# Designing a minibinder for the RGSL domain of Rho guanine nucleotide exchange factor 11

Our target was the RGSL domain of human Rho guanine nucleotide exchange factor 11: ESDIIFQDLEKLKSRPAHLGVFLRYIFSQADPSPLLFYLCAEVYQQASPKDSRSLGKDIWNIFLEKNAPLRVKIPEMLQAEIDSRLRNSEDARGVLCEAQEAAMPEIQEQIHDYRTKRTLGLGSLYGENDLLDLDGDPLRERQVAEKQLAALGDILSKYEEDRSAPMDFALNTYMSHAGIR

We began with this 93-residue minibinder: SNFYMTRKNFELLKKVLDAMIEDDDKAVEERLEEFLDSIGDPEFRKQMKKDAKGLYKNMKRLGADKKERKEMADQFFEILKEQFGGDDLELNQ

The two are predicted to dock like this:
């Protein structure tokens, strides 16, 4: 069951407890920037016009500007178009969707790398034992997802604040949107 | 919770992995018991038991040859060293 969910990001997003486990792997062993960018951009796509204005500025400052703490590598022309639309208070949903597509190959590679670790029997390091009793129960799913968020907080406490603060912001932005927080 | 493994824990783990590389079921069983006995925390012991048994089960499920088993064991060891080893741990080849 978990093998299927860890196959791609859409399946992971449909299962918050599994996504939380994958985030523990990412925060511990990988570059968190592409995934956190992707998730924040998803919130932007679905936000009200009022909320999207503030979030767009945060996405730019955290992920896209030249000295962003969690800078994501995207095509320069796409980066410039996003900057232009955000500075001019124009709709950036389409160009951010293109940026999400540009980030996806690295995210897919990270998913593959985690699947390799699962083949080594190492899923328990990232909380997979907590996934055994979900039974499709939404309450249990939420409870287990919240447990993974607490573990993520512990991992974040080991980072310098100039990285941990934007990581925490991005995580909470998505999890609030997803109804977990 | 940050679990920690000592140099002795890693030495015993290496003996378990050597038995897995040789595909020696009895040696794996005996050495795994000794490794697990060296871990005092019961929750950590349970986690390490599951991880080690999962590795060996996957080696068999995949039909791994000796070279592949060594590669898997080496990756397993390095990941656990990174996760549970201290800065003063000197486990060189």
């Amino acid at each position: 069951e978990s093998d299927i969910i860890f196959q791609d990001l859409e399946k992971l997003k449909s299962r918050p407890a599994h996504l939380g486990v994958f985030l523990r792997y990412i925060f511990s062993q990988a570059d968190p920037s592409p995934l956190l960018f992707y998730l924040c951009a998803e919130v932007y796509q679905q936000a009200s016009p009022k909320d999207s204005r503030s979030l767009g500025k945060d996405i730019w400052n955290i992920f896209l500007e030249k000295n962003a703490p969690l800078r994501v590598k995207i095509p320069e022309m796409l980066q410039a178009e996003i900057d232009s639309r955000l500075r001019n208070s124009e709709d950036a949903r389409g160009v951010l969707c293109e940026a999400q597509e540009a980030a996806m190959p690295e995210i897919q590679e990270q998913i593959h790398d985690y699947r390799t670790k699962r083949t080594l029997g190492l899923g328990s390091l990232y909380g997979e034992n907590d996934l055994l009793d979900l039974d499709g129960d939404p309450l249990r799913e939420r409870q287990v997802a919240e447990k993974q968020l607490a573990a993520l907080g512990d991992i974040l406490s080991k980072y310098e604040e100039d990285r941990s603060a934007p990581m925490d912001f991005a995580l909470n932005t998505y999890m609030s949107h997803a109804g977990i927080r | 919770s940050n679990f920690y493994m000592t140099r002795k824990n890693f030495e015993l783990l290496k003996k378990v992995l050597d038995a897995m590389i040789e595909d020696d079921d009895k040696a794996v069983e005996e050495r795994l018991e000794e490794f697990l006995d060296s871990i005092g925390d019961p929750e950590f012991r349970k986690q390490m038991k599951k991880d080690a048994k999962g590795l060996y089960k996957n080696m068999k499920r995949l039909g791994a040859d000796k070279k592949e088993r060594k590669e898997m064991a080496d990756q397993f060891f390095e990941i656990l060293k990174e996760q549970f080893g201290g800065d003063d741990l000197e486990l060189n080849q």

Let's look first at the site, which was largely helical. Binder helices 3 and 4 rested against a hydrophobic patch formed by the target's Leu120, Leu122 and Leu125. Around it, the binder made hydrogen bonds to the target's Ser124, Lys158 and Thr119 backbone.

All structures and binding effects here came from computation, not measurement. Each design was made by changing the best binder so far, the running best.

## 1. Met72, Gln75 and Leu80

The first design changed Met72 to Trp, Gln75 to Met and Leu80 to Phe, all in helix 4. Met72 and Gln75 had rested on target Leu120, and Leu80 on target Leu125. Together, the changes were expected to weaken the complex.

No reliable binding pose emerged. The larger rings may have crowded the leucine patch, but we could not blame any one change.

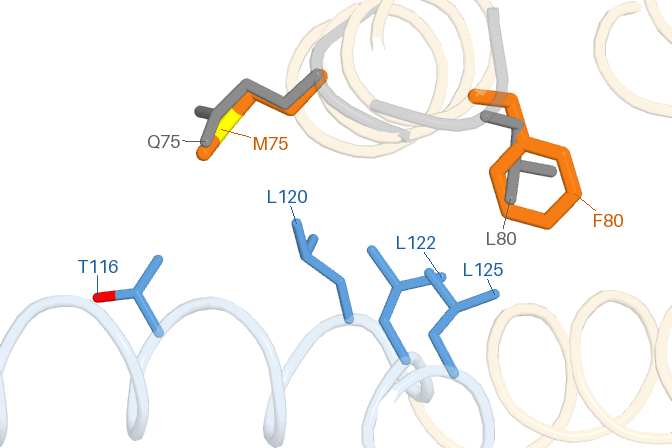
Binder Leu80 to Phe and Gln75 to Met near target Thr116, Leu120, Leu122 and Leu125, with old side chains gray, new ones orange and target residues blue. Only one of the repeated predictions is pictured each time, with dashes for its possible hydrogen bonds; some don't hold up in repeat predictions, and the text doesn't count them.

## 2. Asn58

Next came Asn58 to Leu in helix 3. The asparagine had leaned on target Thr119 and hydrogen-bonded to its backbone. With leucine there, affinity was predicted to fall.

The binder could not be placed with confidence. Leucine is similar in size, but its side chain cannot hydrogen-bond, which probably explained the loss.

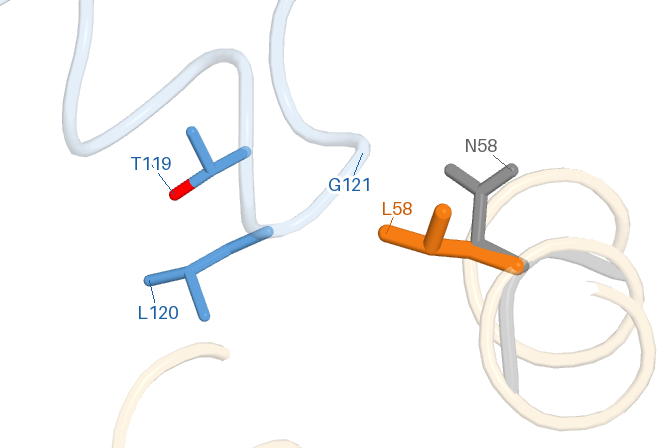
Binder Asn58 to Leu near target Thr119, Leu120 and Gly121, with the old binder laid onto the new pose.

## 3. Met72

Here Met72, which lay against target Leu120, changed to Val. Against the running best, this variant lost on predicted affinity.

Its pose was uncertain. Short, branched valine may have failed to reach Leu120, and it also suits a helix less well.

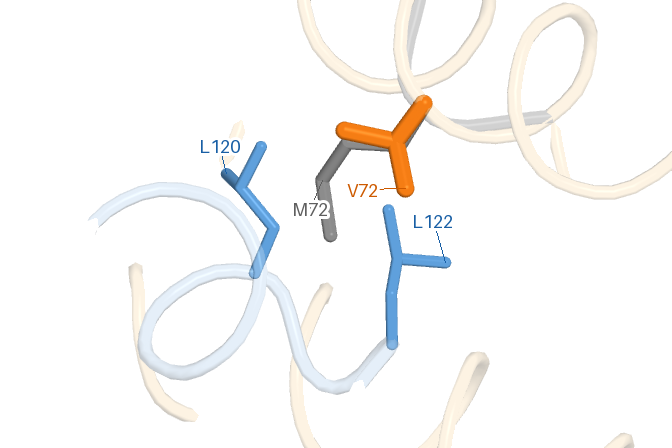
Binder Met72 to Val near target Leu120 and Leu122, with the old binder overlaid on the new pose.

## 4. Asn2

In the binder's opening loop, Asn2 had hydrogen-bonded to target Lys158. In the presence of Asn2 to Ser, modelled binding appeared diminished.

Without a dependable pose, the contacts offered no explanation. The starting design remained the running best.

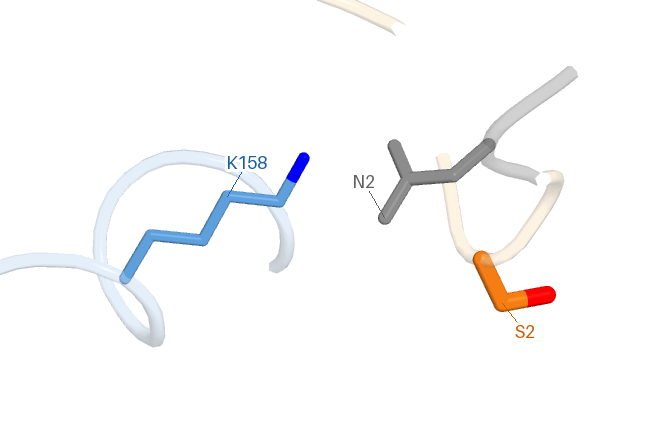
Binder Asn2 to Ser beside target Lys158.

## 5. Lys8, Gln47 and Asp51

This design combined Lys8 to Glu in helix 1 with Gln47 to Leu and Asp51 to Asn in helix 3. Lys8 had no lasting target contact, Gln47 grazed target Ser124 and Leu125, and Asp51 hydrogen-bonded to Ser124. The changes yielded a binder predicted to grip more firmly, and all three were carried forward.

Leu47 now nestled against Ser124 and Leu125. Asn51 kept the hydrogen bond and also pressed on target Leu122 and Leu125, while Glu8 stayed out of contact. Better cover for the leucines was a plausible reason, though no change was tested alone.

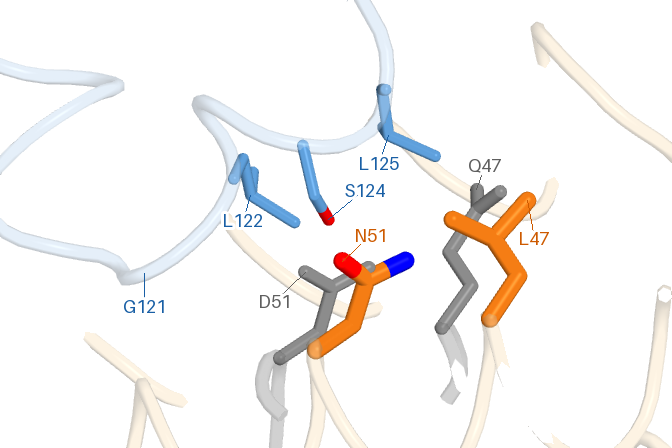
Binder Asp51 to Asn and Gln47 to Leu near target Gly121, Leu122, Ser124 and Leu125.

## 6. Asn51

Now consider Asn51 to Tyr, replacing the residue that bonded to target Ser124 and touched Leu122 and Leu125. Our calculations indicated that this was roughly neutral toward complex formation, so Asn51 stayed.

Tyrosine preserved those contacts. Elsewhere, binder Lys50 gained a hydrogen bond to target Asn129, and binder Leu62 and Gln83 met target Thr119 and Leu125, respectively, while binder Leu47 left Ser124. Added contacts did not guarantee a better prediction.

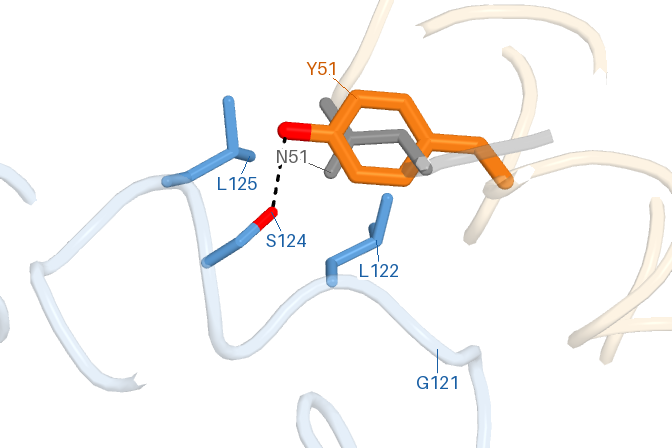
Binder Asn51 to Tyr near target Gly121, Leu122, Ser124 and Leu125.

## 7. Ser1, Asn51 and Phe84

Asn51 to Tyr returned, joined by Ser1 to Asp and Phe84 to Asp. Ser1 had brushed target Lys158, and Phe84, in helix 4, had covered target Leu125. This combination was expected to weaken the complex.

No trustworthy pose was found. Since Tyr51 alone had been tolerated, suspicion fell on the aspartates, especially Asp84, which put a charge where a ring had met a leucine.

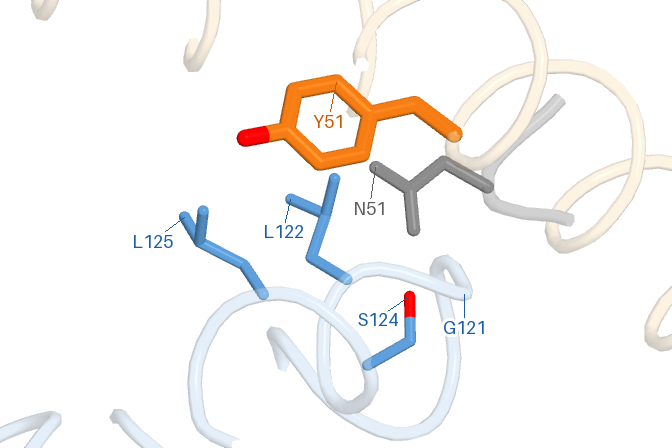
Binder Asn51 to Tyr in this design, with target Gly121, Leu122, Ser124 and Leu125.

## 8. Gln75, Gln83 and Asn92

The changes were Gln75 to Arg and Gln83 to His in helix 4, plus Asn92 to Asp in the tail. In the running best, Gln75 skimmed target Thr116 and Leu120, Gln83 hydrogen-bonded to target Gln29, and Asn92 had no stable partner. With all three, affinity was predicted to hold about steady, and none was kept.

His83 bonded to target Gln29 and Tyr126 and leaned on the tyrosine, while binder Ser1 engaged target Asp154 and Lys158. Arg75 and Asp92 behaved like their predecessors. Why the new contacts brought no gain was unclear.

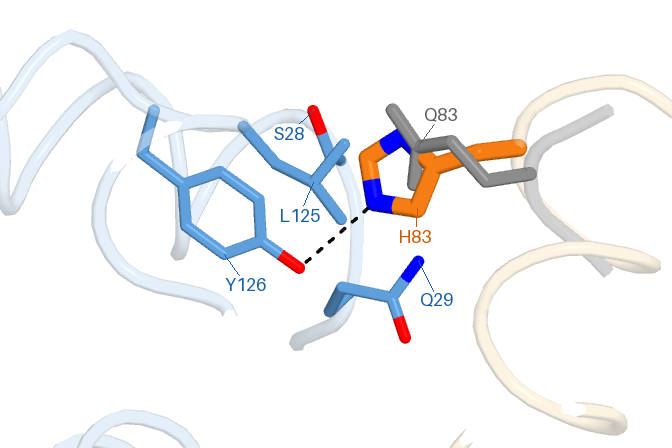
Binder Gln83 to His near target Ser28, Gln29, Leu125 and Tyr126.

## 9. Met72, Gln75 and Gln83

Helix 4 then received Met72 to Thr, Gln75 to Lys and Gln83 to Ile. Met72 and, lightly, Gln75 had touched target Leu120, while Gln83 bonded to target Gln29. Against the running best, the variant lost on computed affinity.

Thr72 and Lys75 both met Leu120, and Ile83 touched Gln29 without a hydrogen bond. Binder Asn51 and Asn58 lost their packing against target Leu122 and Thr119, respectively. The missing bond, the shorter residue at 72 or a looser helix 3 could each have contributed.

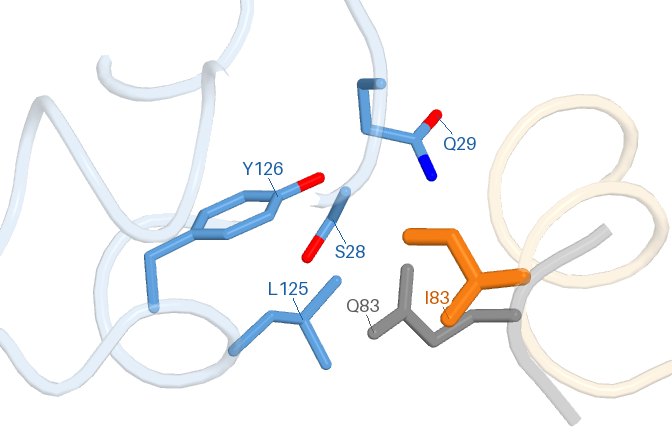
Binder Gln83 to Ile near target Ser28, Gln29, Leu125 and Tyr126.

## 10. Asn51

Back in helix 3, Asn51 changed to Pro. Recall its bond to target Ser124 and its contacts with Leu122 and Leu125. In the presence of proline, modelled binding appeared greatly enhanced, and this became the running best.

Pro51 kept only the Leu125 contact. Binder Leu47 came away from Ser124, and binder Gln83 gained a hydrogen bond to target Tyr126. These contacts hardly explained so large a gain. Proline often bends a helix, so perhaps it reseated helix 3 while offering the leucine a nonpolar ring.

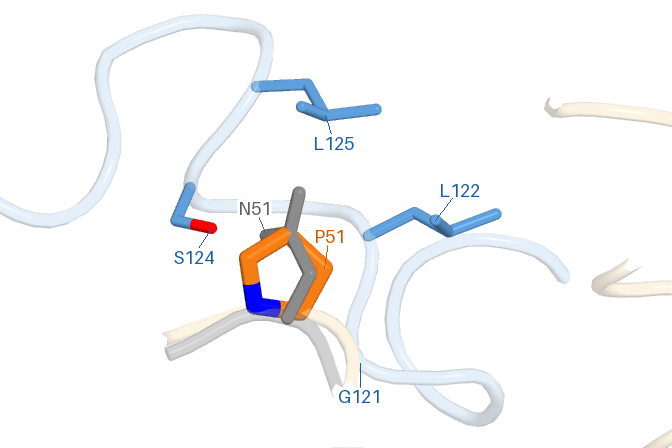
Binder Asn51 to Pro near target Gly121, Leu122, Ser124 and Leu125.

## 11. Lys50

Next door, Lys50 lay against target Asn129. Changing Lys50 to Asn yielded a binder predicted to grip about as firmly, so lysine stayed.

Asn50 only grazed target Gly121, Ser124 and Asn129. Binder Asn2 settled against target Lys158, and binder Gln83 bonded to target Gln29, possibly compensating.

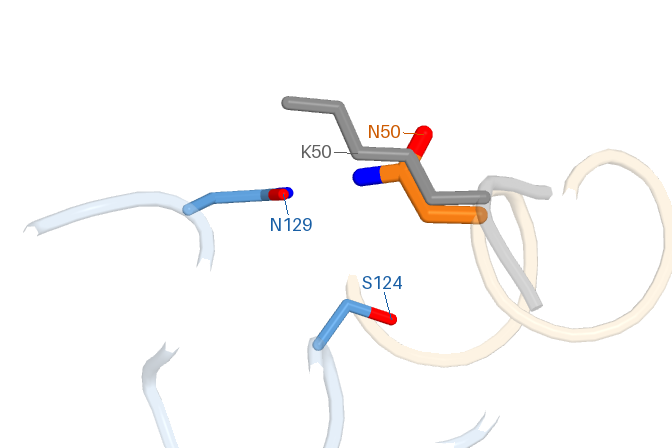
Binder Lys50 to Asn near target Ser124 and Asn129.

## 12. Ile79

Ile79, in helix 4, sat against target Lys117 and Leu122. Our calculations indicated that Ile79 to Gln was about neutral toward complex formation, and it was not adopted.

Glutamine retained both contacts and added a hydrogen bond to Lys117. That bond may simply have repaid the cost of placing a polar group beside leucine.

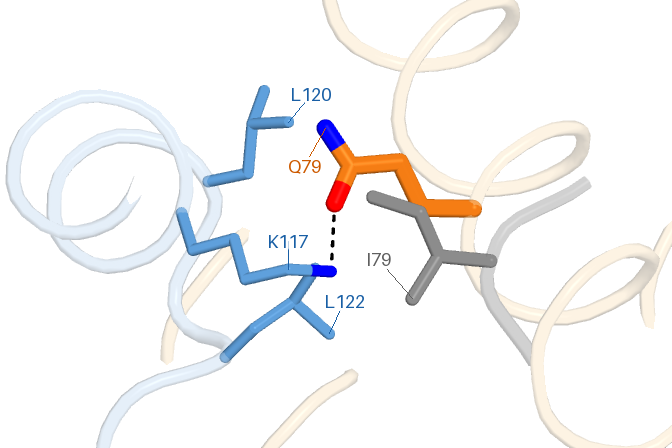
Binder Ile79 to Gln near target Lys117, Leu120 and Leu122.

## 13. Leu55

Then came Leu55 to Glu, at a helix 3 position that rested on target Leu120. This change was expected to weaken the complex severely.

The binder had no convincing pose. Burying a carboxylate against leucine strips away its water without supplying a polar partner, the likely problem here.

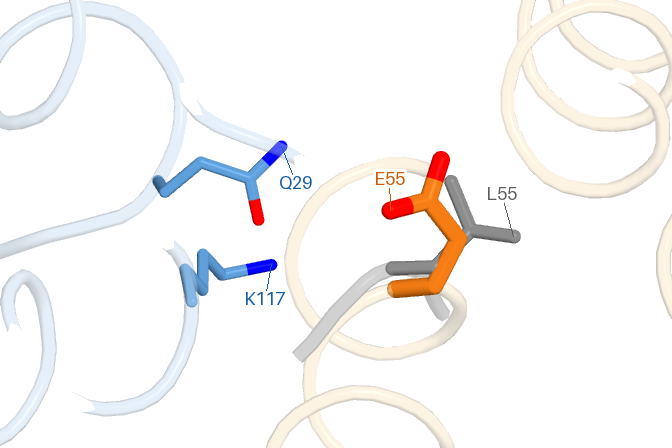
Binder Leu55 to Glu with target Gln29 and Lys117, the old binder superimposed on the new pose.

## 14. Asn2

This design changed Asn2 to Trp. By now, the asparagine only brushed target Lys158. With tryptophan there, affinity was predicted to stay roughly level, and the running best stood.

Trp2 found no lasting contact, suggesting that this position contributed little in this version of the binder.

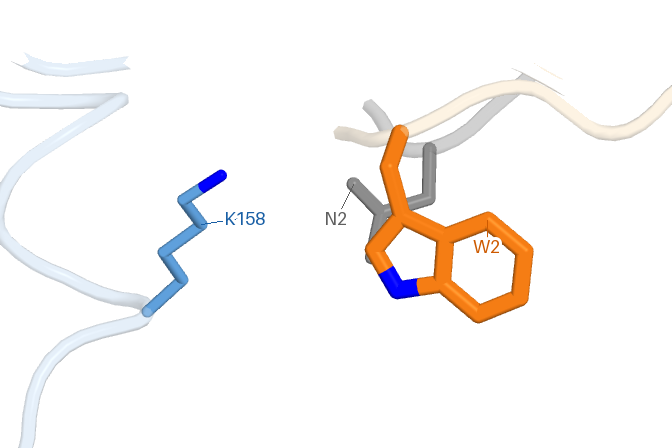
Binder Asn2 to Trp with target Lys158.

## 15. Ser1

Its neighbor Ser1, also in glancing contact with target Lys158, changed to Trp. Against the running best, this variant lost on predicted affinity.

Yet Trp1 lay against target Asp154, binder Asn2 met Lys158, and binder Gln83 bonded to target Gln29. The contacts did not account for the loss.

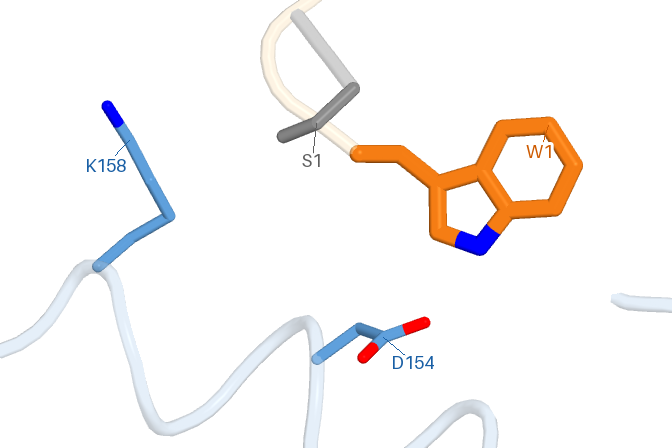
Binder Ser1 to Trp near target Asp154 and Lys158.

## 16. Asn2, Met72 and Phe84

Here we had Asn2 to Gln, Met72 to Phe and Phe84 to Tyr. Asn2 had skimmed target Lys158, while Met72 and Phe84 covered target Leu120 and Leu125, respectively. Modelled binding appeared essentially unaffected, and the changes were set aside.

Phe72 still covered Leu120, Tyr84 scarcely reached Leu125, and Gln2 had no steady partner. Phenylalanine seemed a workable substitute for methionine, although opposing effects could have cancelled.

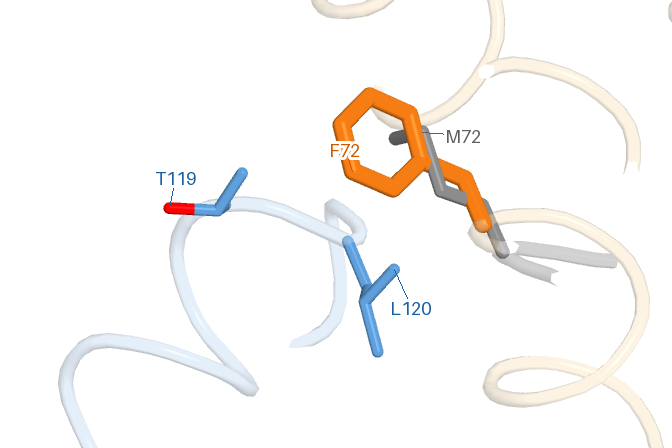
Binder Met72 to Phe near target Thr119 and Leu120.

## 17. Lys50

Lys50, still resting against target Asn129, changed to Asp. This yielded a binder predicted to grip more firmly, and the change was kept.

Asp50 hydrogen-bonded to Asn129. Since similarly sized asparagine had only tied, the carboxylate, a stronger hydrogen-bond acceptor, may have made the difference.

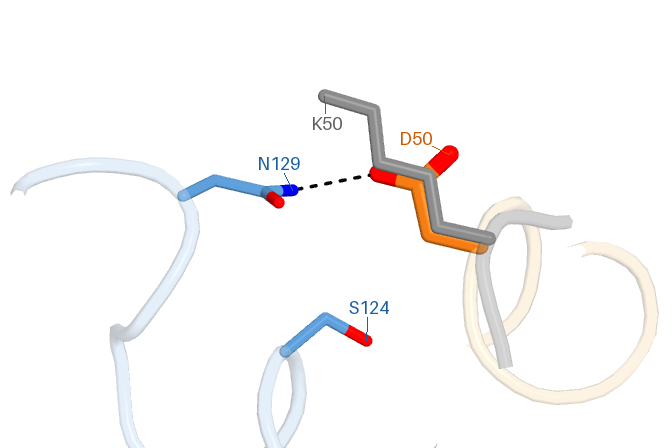
Binder Lys50 to Asp near target Ser124 and Asn129.

## What this target wants

Design 17 was the overall best, with predicted binding far better than at the start. It carried Lys8 to Glu, Gln47 to Leu, Lys50 to Asp and Asp51 to Pro: SNFYMTRENFELLKKVLDAMIEDDDKAVEERLEEFLDSIGDPEFRKLMKDPAKGLYKNMKRLGADKKERKEMADQFFEILKEQFGGDDLELNQ

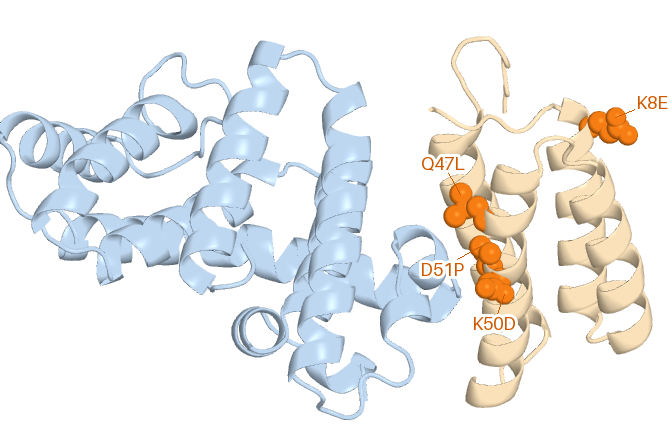
The final complex, with the target pale blue, the binder pale orange and side chains that differ from the start as orange spheres.

So what should you take home? The predictions favored nonpolar cover for the target's leucines: binder Leu55 and Met72 on Leu120, Phe76 and Ile79 on Leu122, and Leu47, Pro51 and Phe84 on Leu125. Proline at 51 gave the largest gain, and position 79 also tolerated glutamine.

Around that patch, they favored polar partners: binder Asn58 for the backbone of target Arg118 and Thr119, binder Asp50 for target Asn129 and, less certainly, Gln or His at binder position 83 for target Gln29 and Tyr126.

They argued against glutamate at binder position 55, leucine at 58 and valine at 72 and, from combined changes only, against threonine at 72 and aspartate at 84. Changes to the binder's opening loop brought no predicted benefit, even when they added contacts.